Substitutions in an antibody Fv modelled against an HTH arsR-type domain

The starting design is an antibody Fv whose heavy chain (HC) and light chain (LC) both reach the target, an HTH arsR-type domain-containing protein from a Hyphomicrobiales bacterium. All structures and binding effects here are model predictions, and experiments might show otherwise.

Target sequence: MDQEQAIECFSAMAQETRLAILKLLMRKSPDGIRVSDISGKLDIVPSTLSGHLSVLRRSGLLNSNRNQREIFYSADLETINDLMLFIVEECCDGNLDSCEKTFRLLLSKTEKV

Starting design: VH: QVQLVQSGAEVKKPGSSVKVSCKASGGTLGNDYVSWVRQAPGQGLEWMGWIKPNNGRKNYAQKFQGRVIITADESSNTAYMELNSLKSEDTAVYYCAKSKSGYYEYYYGSSFLALDIWGQGTMVTVSS VL: DIVLTQTPLSLPVSLGDQASISCRSSQSTYYGLYLISRHWYLQKPGQSPKLLIYKVSNRASGVPDRFSGSGSGTDFTLKISRVEAEDLGVYFCSQSVGRRSITFGAGTKLELK

This is the structural model for those sequences.
């Protein structure tokens, strides 16, 4: 992910409603959730929701899938991963070995839980 | 079964541009990554970049940065590659190829850009 | 910059022979924080490339079990237990660095003696 793409992702998240949408969709990924259910769960007018979803999707943070006549949105977990890698690489200030190891451990899920 | 069908061969002059299309049939590009790969006559394979049509995320190989534009139209299920400022060295077969999103190593990202479905190729000849 | 060194560049065989093609990467398991993944493609004469092996040792759908991949560290190998006429063509090793890049080896032409 380059800096321009990263800025677009940060700009898309820098709004209260869009952050709430993204947080909901992260919990429902990868399967996603219907637009009407997002509107209901977050109490957002459908026309306003459509605008926010467009901004988030255009940034790369969301996927949409069509299931019959319904559109489902989910968080693009690969984009979120790439954004985290962008932050880590930019923030590792010449100490790549220690920083790299720490972030790999933090990104790993333990199956023992 | 997804198939990728590319636009026909083109003959171009140096300094011009070419835009090659890649349409999916038998399925949608959806969450897939579409890459462009070229092969000069008698030469190996060279990756140019990818796009994810679902959300427009893209990445370009450094060699082609500033000359290549990769786009997609989700409604027509078609990806495009435009190469500008053509030189004779750009004479090649241009392939589109896709890799499936999302699956292989959830913690480190996915798809590995293993190109599992390829288009038939588009010959682009750049000559005076 | 990642370099894949593929050997041999030409491999004359008789039908029924065992064939082995090697690829060496300038990078090991990771490039910074990116996972490196290694693949093999076959391009038959007049055709597009086709995926044979992904992630070192996994056969793609429809690939016969006479094809096998292995590797460790910087080296990975494609083996064909008994070469058939349909196996003739150019074999490319490949490496992806997460979703950042794809690199190809120069190719190995498998041809009849």
């Amino acid at each position: 992910m380059d800096q321009e793409q990263a800025i677009e992702c940060f700009s898309a998240m820098a709004q209260e409603t869009r952050l709430a949408i993204l947080k909901l969709l992260m919990r429902k990924s990868p399967d996603g959730i219907r637009v009407s259910d997002i509107s209901g769960k977050l109490d957002i007018v459908p026309s306003t929701l459509s605008g926010h979803l467009s901004v988030l999707r255009r940034s790369g943070l969301l996927n949409s899938n069509r299931n019959q006549r319904e559109i489902f949105y989910s968080a693009d977990l690969e984009t979120i991963n790439d954004l985290m890698l962008f932050i880590v690489e930019e923030c590792c200030d010449g100490n790549l070995d220690s920083c790299e190891k720490t972030f790999r451990l933090l990104l790993s899920k333990t199956e023992k839980v | 079964q997804v198939q990728l069908v590319q636009s026909g061969a083109e003959v171009k002059k140096p300094g011009s541009s070419v835009k090659v299309s890649c349409k999916a049939s038998g399925g949608t590009l959806g969450n897939d990554y579409v890459s462009w790969v070229r092969q000069a006559p008698g030469q190996g394979l060279e990756w140019m970049g990818w796009i994810k049509p679902n959300n427009g995320r893209k990445n370009y190989a450094q060699k082609f940065q500033g000359r290549v534009i990769i786009t997609a139209d989700e409604s027509s299920n078609t990806a495009y590659m435009e190469l500008n400022s053509l030189k004779s060295e750009d004479t090649a077969v241009y392939y589109c190829a896709k890799s499936k999103s999302g699956y292989y190593e959830y913690y480190y990202g996915s798809s590995f850009l293993a190109l599992d479905i390829w288009g038939q190729g588009t010959m682009v000849t750049v000559s005076s | 910059d990642i370099v894949l060194t593929q050997t041999p560049l030409s491999l004359p065989v008789s039908l029924g022979d065992q064939a082995s093609i090697s690829c060496r990467s300038s990078q090991s398991t990771y490039y910074g924080l990116y996972l490196i993944s290694r693949h093999w493609y076959l391009q038959k004469p007049g055709q597009s490339p086709k995926l044979l092996i992904y992630k070192v040792s996994n056969r793609a759908s429809g690939v016969p079990d006479r094809f096998s991949g292995s590797g460790s560290g910087t080296d990975f190998t494609l083996k064909i237990s008994r070469v058939e006429a349909e196996d003739l063509g150019v074999y490319f090793c490949s490496q992806s660095v997460g979703r950042r890049s794809i690199t190809f080896g120069a190719g190995t032409k498998l041809e009849l003696k």

Numbering is sequential along each chain, and binder residues carry the prefix HC or LC. CDR-H2 lies across the target from Arg57 to Ser64, with HC Lys52 and HC Arg57 forming salt bridges to target Asp76, Glu78 and Asp82. CDR-H1 hydrogen-bonds to target Asn65 and Glu78, and CDR-H3 rests near the target's C terminus. CDR-L1 covers helical target residues including Leu85, Val88 and Glu89, while LC Arg99 in CDR-L3 engages target Glu78 and Asp82. Each round is compared with the reference, the best design up to that point.

Round 1. If HC Ser101Tyr + HC Tyr106His + LC Arg100Lys is applied to the binder, binding is predicted to go up. In CDR-H3, HC Ser101 only grazes target Glu78, whereas the tyrosine lies against Asn63 and Glu78 and hydrogen-bonds to Asn63 and the Leu77 backbone. LC Lys100 in CDR-L3 forms a salt bridge with target Glu89, which the arginine did not. HC His106 gives up the tyrosine's contact with target Lys109, and HC Lys52 loses its bridge to Glu78. The longer reach at HC 101 plausibly helps, but the credit cannot be divided among simultaneous changes. This variant becomes the reference.

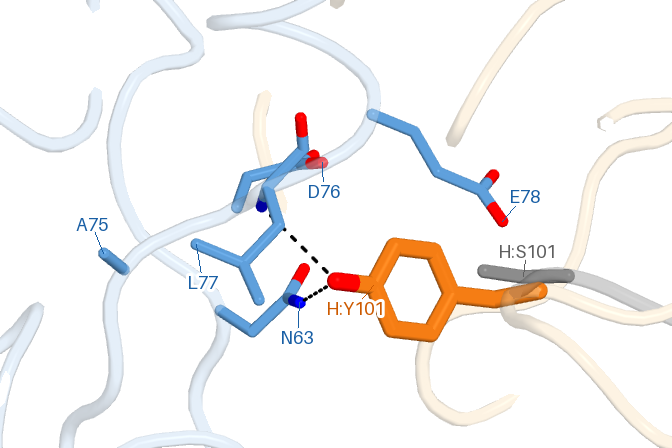
HC Ser101Tyr near target Asn63, Leu77 and Glu78, with the old side chain gray, the new one orange and target residues blue. These views use one predicted model apiece and draw its polar contacts as dashes; some don't hold up in repeat predictions, and the text doesn't count them.

Round 2. If the binder undergoes HC Tyr33Gln + HC Asn54Ser + HC Asn55Leu, its complex with the target is expected to form far less readily. The variant cannot be placed reliably, so only the old contacts are informative. HC Tyr33 in CDR-H1 hydrogen-bonds to target Glu78, and HC Asn54 in CDR-H2 bonds through its backbone to target Arg57. HC Asn55 bonds to target Asp76 and the backbone of Gly60 and Leu62. A leucine side chain cannot make such bonds, which is a likely but unisolated cause. The reference is kept.

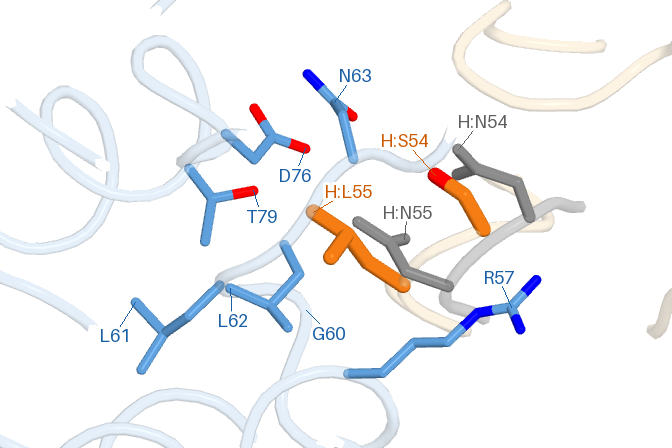
HC Asn55Leu and HC Asn54Ser laid onto the earlier design's pose, near target Arg57, Gly60, Leu62 and Asp76.

Round 3. What the HC Tyr101Met variant does to predicted binding, relative to the reference, is reduce it. Methionine still touches target Glu78 but has no hydroxyl, and the hydrogen bonds to Asn63 and the Leu77 backbone disappear. Nearby, HC Asn31 loses its hold on target Asn63 and Asn65. This single substitution suggests that the site rewards the tyrosine's ring and polar tip over hydrophobic bulk alone. HC Tyr101 stays.

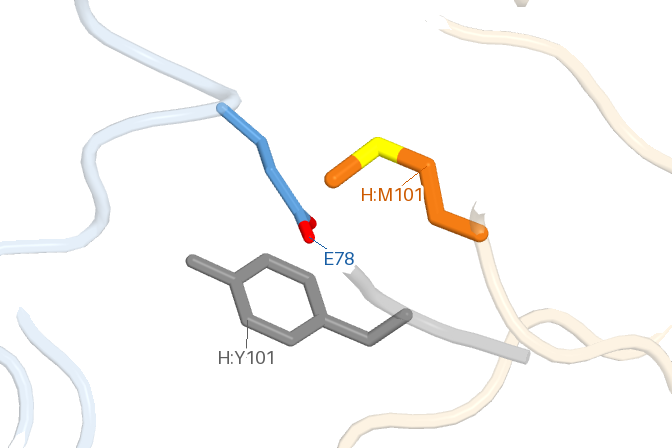
HC Tyr101Met beside target Glu78, with the old binder laid onto the new pose.

Round 4. The binder bearing HC Asn54Asp + HC Asn55Ser + LC Gly32Ala is predicted to stick to the target worse than the reference. Both CDR-H2 positions trade their hydrogen bonds for glancing contacts, and serine may be too short to span the target's Gly60 backbone and Asp76. LC Ala32 in CDR-L1 brushes target Ser108 and Thr110, where the glycine had no lasting contact. The binder settles differently, bringing LC Tyr31 to target Leu96, Asp97 and Glu100, but these gains apparently fail to offset the losses. None of the substitutions is retained.

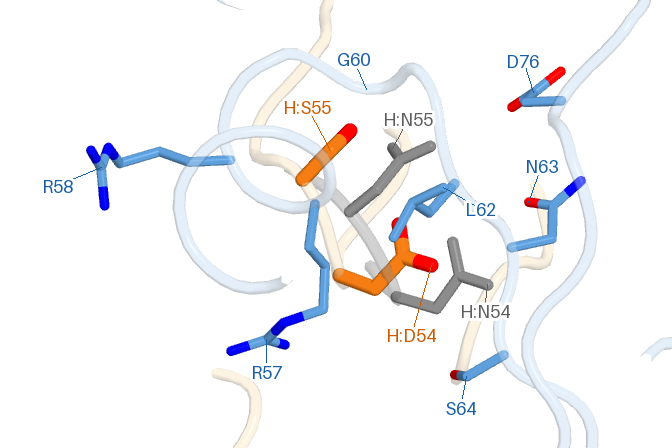
HC Asn55Ser and HC Asn54Asp near target Arg57, Gly60, Asn63 and Asp76.

Round 5. HC Asn31Leu improves modelled binding. This CDR-H1 position faces a target strand, where the asparagine touches Asn63 and hydrogen-bonds to Asn65. Leucine keeps only the Asn63 contact, while HC Asn54 gains a bond to the target's Ser64 backbone and HC Tyr101 no longer lies against Asn63. The bond to Asn65 thus seems dispensable, and a nonpolar side chain may let the neighbouring loop seat better on the strand. The variant becomes the reference.

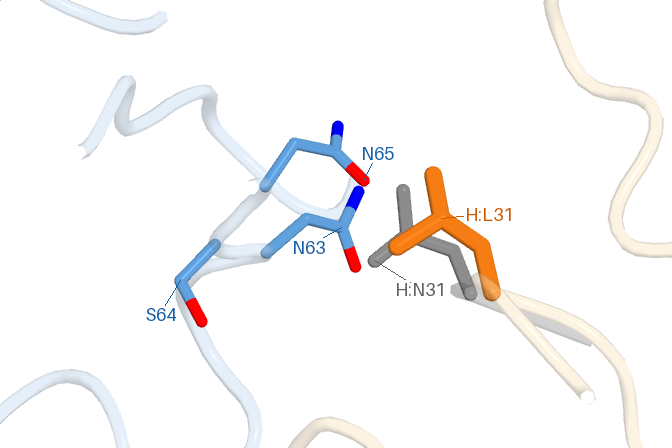
HC Asn31Leu beside target Asn63, Ser64 and Asn65.

Round 6. If LC Tyr34Asn is applied to the binder, binding is predicted to stay about flat. The CDR-L1 tyrosine rests against target Leu85 and Glu89 and hydrogen-bonds to the latter. Asparagine keeps the bond but not the packing, and the binder moves so that HC Tyr103 meets target Pro30. The ring appears to add little beyond what a small polar group supplies. The reference is unchanged.

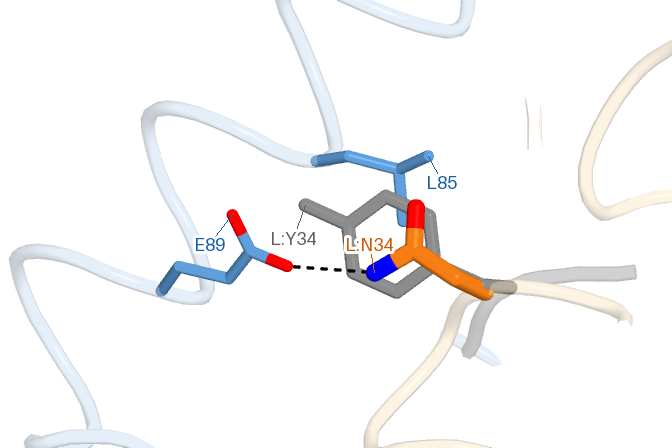
LC Tyr34Asn beside target Leu85 and Glu89.

Round 7. If the binder undergoes HC Tyr33Lys, the complex is expected to form about as readily as before. A salt bridge to target Glu78 replaces the tyrosine's hydrogen bond, but LC Arg99 loses its own bridge to that glutamate, while gaining a bond to target Asn81. The new charge may merely take over an existing pairing, leaving no net benefit. HC Tyr33 stays.

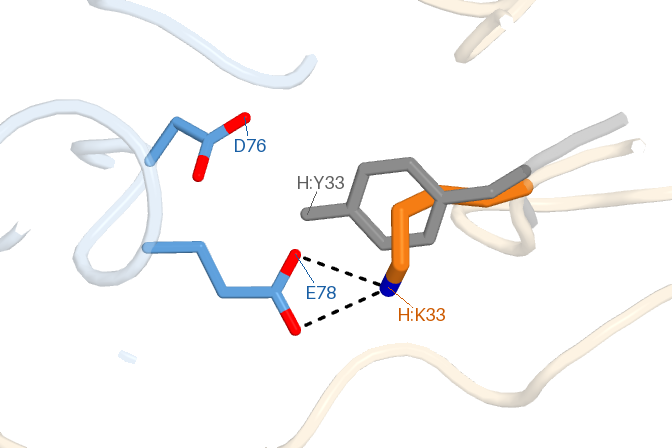
HC Tyr33Lys near target Asp76 and Glu78.

Round 8. What the HC Tyr103Gln variant does to computed binding is essentially nothing. The CDR-H3 tyrosine lies against target Leu77, Glu78 and Asn81 and bonds to Glu78 through its backbone, whereas glutamine only skims Glu78. The contacts do not explain why this loss costs so little. The substitution is not adopted.

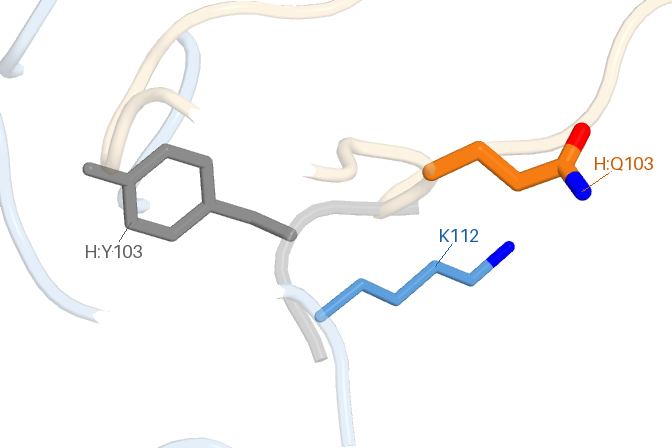
HC Tyr103Gln with target Lys112, the old binder laid onto the new pose.

Round 9. The binder bearing HC Phe112Gly is predicted to stick to the target better than the reference. Neither residue makes a persistent target contact from this CDR-H3 position, and the only gain is that HC Tyr101 now rests against target Asp76. Removing a bulky ring and freeing the backbone may let the loop settle more favorably, although the contacts do not establish this. The variant becomes the reference.

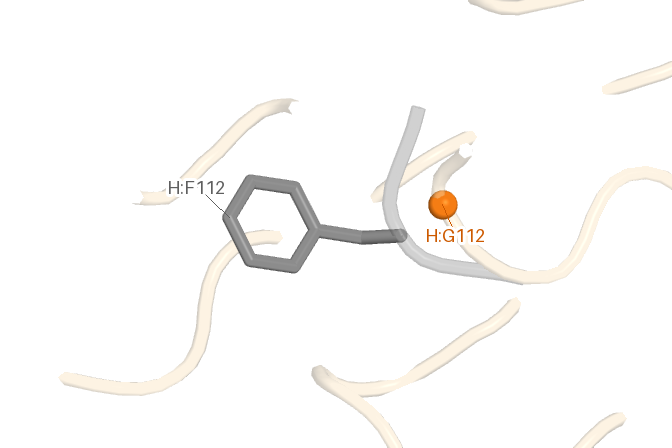
HC Phe112Gly, with no target residue close enough to be drawn.

Round 10. HC Leu31Thr + HC Asn54Leu + LC Arg99His greatly weakens predicted binding. No dependable arrangement of the complex emerges. In the reference, HC Leu31 touches target Asn63, HC Asn54 bonds to target Arg57 and the Ser64 backbone, and LC Arg99 forms salt bridges with target Glu78 and Asp82. Histidine is shorter and mostly uncharged, so it probably cannot serve that acidic pair, but either heavy-chain change could also be responsible. The reference is kept.

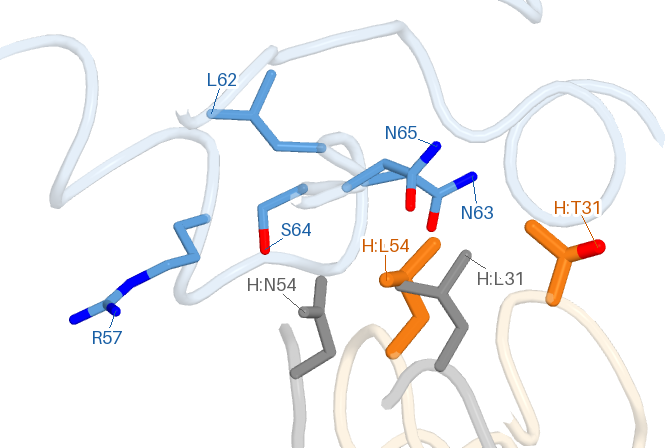
HC Asn54Leu and HC Leu31Thr near target Arg57, Asn63, Ser64 and Asn65.

Round 11. If LC Tyr34Asn is applied to the current reference, which carries HC Gly112, binding is again predicted to stay about flat. As in round 6, the hydrogen bond to target Glu89 survives while the packing against Leu85 and Glu89 is lost. The repeat supports the inference that the ring is optional, and LC Tyr34 stays.

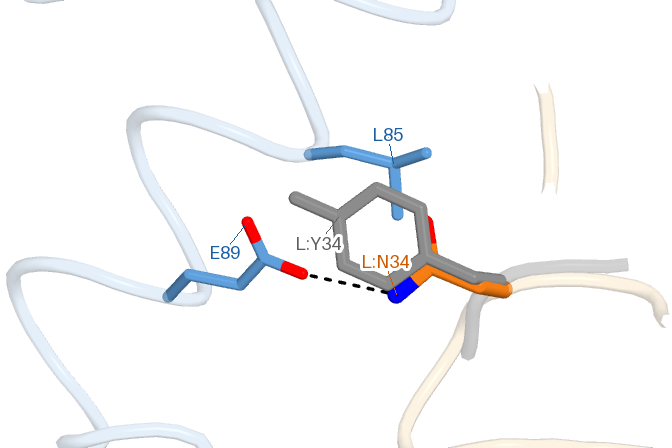
LC Tyr34Asn in the later reference, beside target Leu85 and Glu89.

Round 12. If the binder undergoes HC Lys52Asn, the complex is expected to form far less readily. The CDR-H2 lysine hydrogen-bonds to target Asn63 and forms a salt bridge with Asp76, linking a strand to a neighbouring loop. The variant yields no trustworthy placement. Asparagine is polar but short and neutral, suggesting that the position needs reach, positive charge or both. The substitution is dropped.

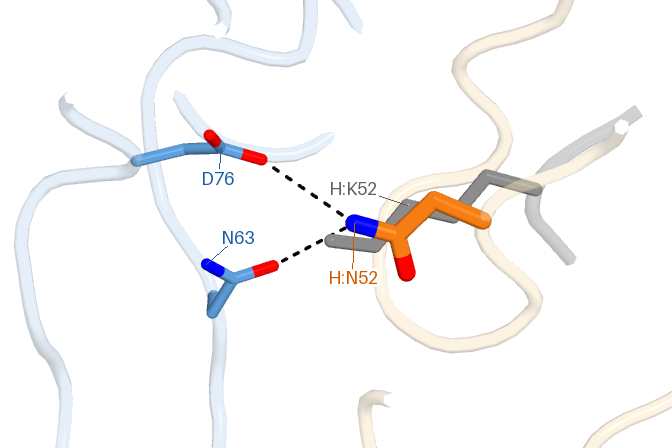
HC Lys52Asn near target Asn63 and Asp76.

Round 13. What the HC Lys52Phe variant does to predicted binding is reduce it sharply. Phenylalanine makes only slight contact with target Asn63 and Asp76 and can replace neither of the lysine's bonds. HC Tyr101 also loses its bond to Asn63, and new CDR-H3 contacts with target Leu77 and Pro30 do not compensate. With both a polar and a bulky replacement faring badly, the charged amino group is probably what matters. HC Lys52 stays.

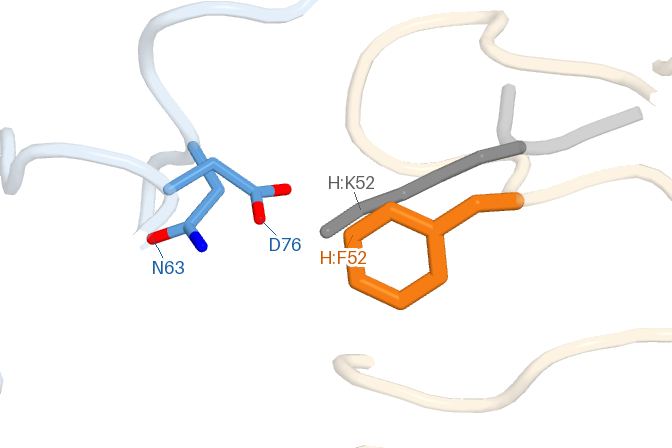
HC Lys52Phe near target Asn63 and Asp76.

Round 14. The binder bearing LC Lys100Thr is predicted to stick to the target about as well as the reference. Threonine loses the salt bridge to target Glu89 and only brushes Met1, while HC Tyr103 gains contact with target Pro30. The bridge introduced in round 1 therefore seems to contribute little, perhaps because water competes for it. The reference is unchanged.

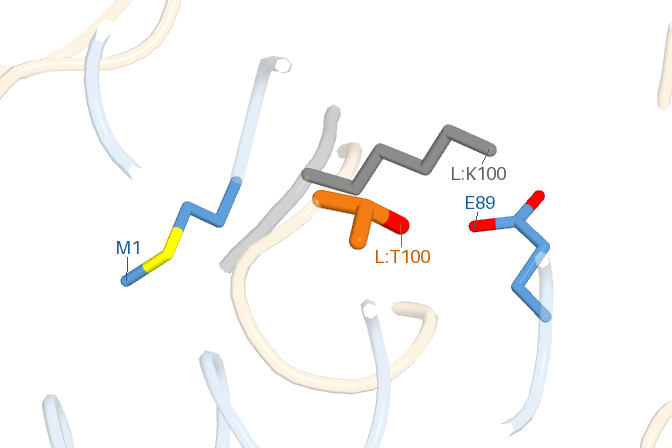
LC Lys100Thr near target Met1 and Glu89.

Round 15. LC Leu33Gln weakens modelled binding. The CDR-L1 leucine nestles against target Val88 and Leu96, whereas glutamine leaves both and touches Leu85 instead. HC Tyr101 also loses its contact with target Asp76. A polar amide is presumably a poor match for this hydrophobic patch, and LC Leu33 is retained.

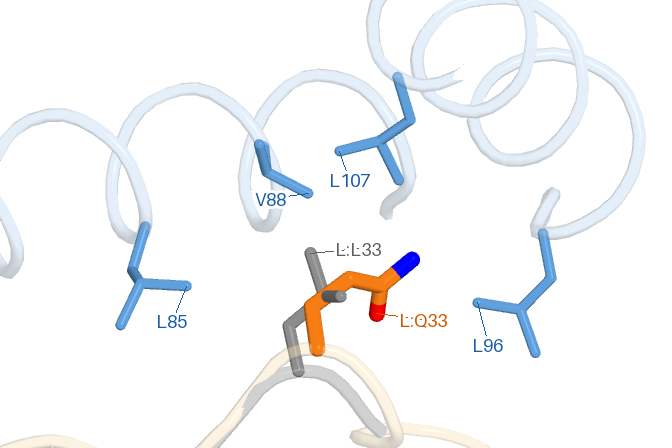
LC Leu33Gln among target Leu85, Val88, Leu96 and Leu107.

The best design overall is that of round 9, carrying HC Asn31Leu + HC Ser101Tyr + HC Tyr106His + HC Phe112Gly + LC Arg100Lys. It is predicted to bind far better than the starting design, although its modelled interface is only moderately certain.

Final design: VH: QVQLVQSGAEVKKPGSSVKVSCKASGGTLGLDYVSWVRQAPGQGLEWMGWIKPNNGRKNYAQKFQGRVIITADESSNTAYMELNSLKSEDTAVYYCAKSKYGYYEHYYGSSGLALDIWGQGTMVTVSS VL: DIVLTQTPLSLPVSLGDQASISCRSSQSTYYGLYLISRHWYLQKPGQSPKLLIYKVSNRASGVPDRFSGSGSGTDFTLKISRVEAEDLGVYFCSQSVGRKSITFGAGTKLELK

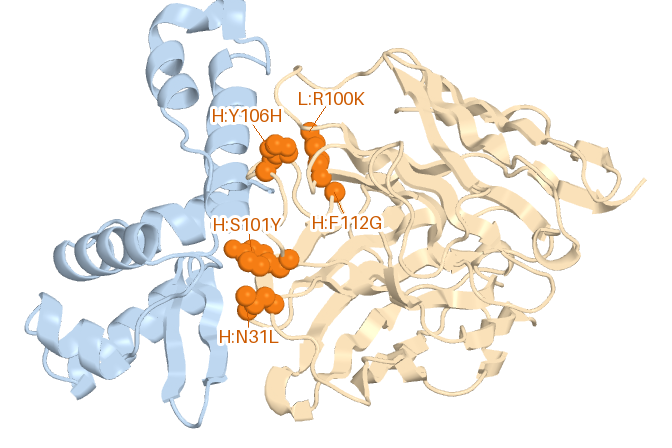
The whole final complex, with the target pale blue, the binder pale orange and side chains that differ from the start as orange spheres.

Against this target, the predictions favor a polar anchor around Asn63 and Asp76 together with hydrophobic cover of Val88 and Leu96. The clearest preferences are lysine at HC 52, tyrosine at HC 101 and leucine at LC 33. Leucine at HC 31 and glycine at HC 112 also help, the latter probably indirectly. HC Asn54, HC Asn55 and LC Arg99 appear worth keeping, although they were changed only in combinations, and the untested HC Arg57 joins LC Arg99 in pairing with target Asp82.

HC 33, HC 103, LC 34 and LC 100 each tolerate the polar replacement tried singly, and an extra salt bridge is no guarantee of a gain. The predictions argue against removing the charge at HC 52, disrupting the hydrogen bonds of CDR-H2 or HC Tyr101, and placing a polar side chain on the target's hydrophobic patch.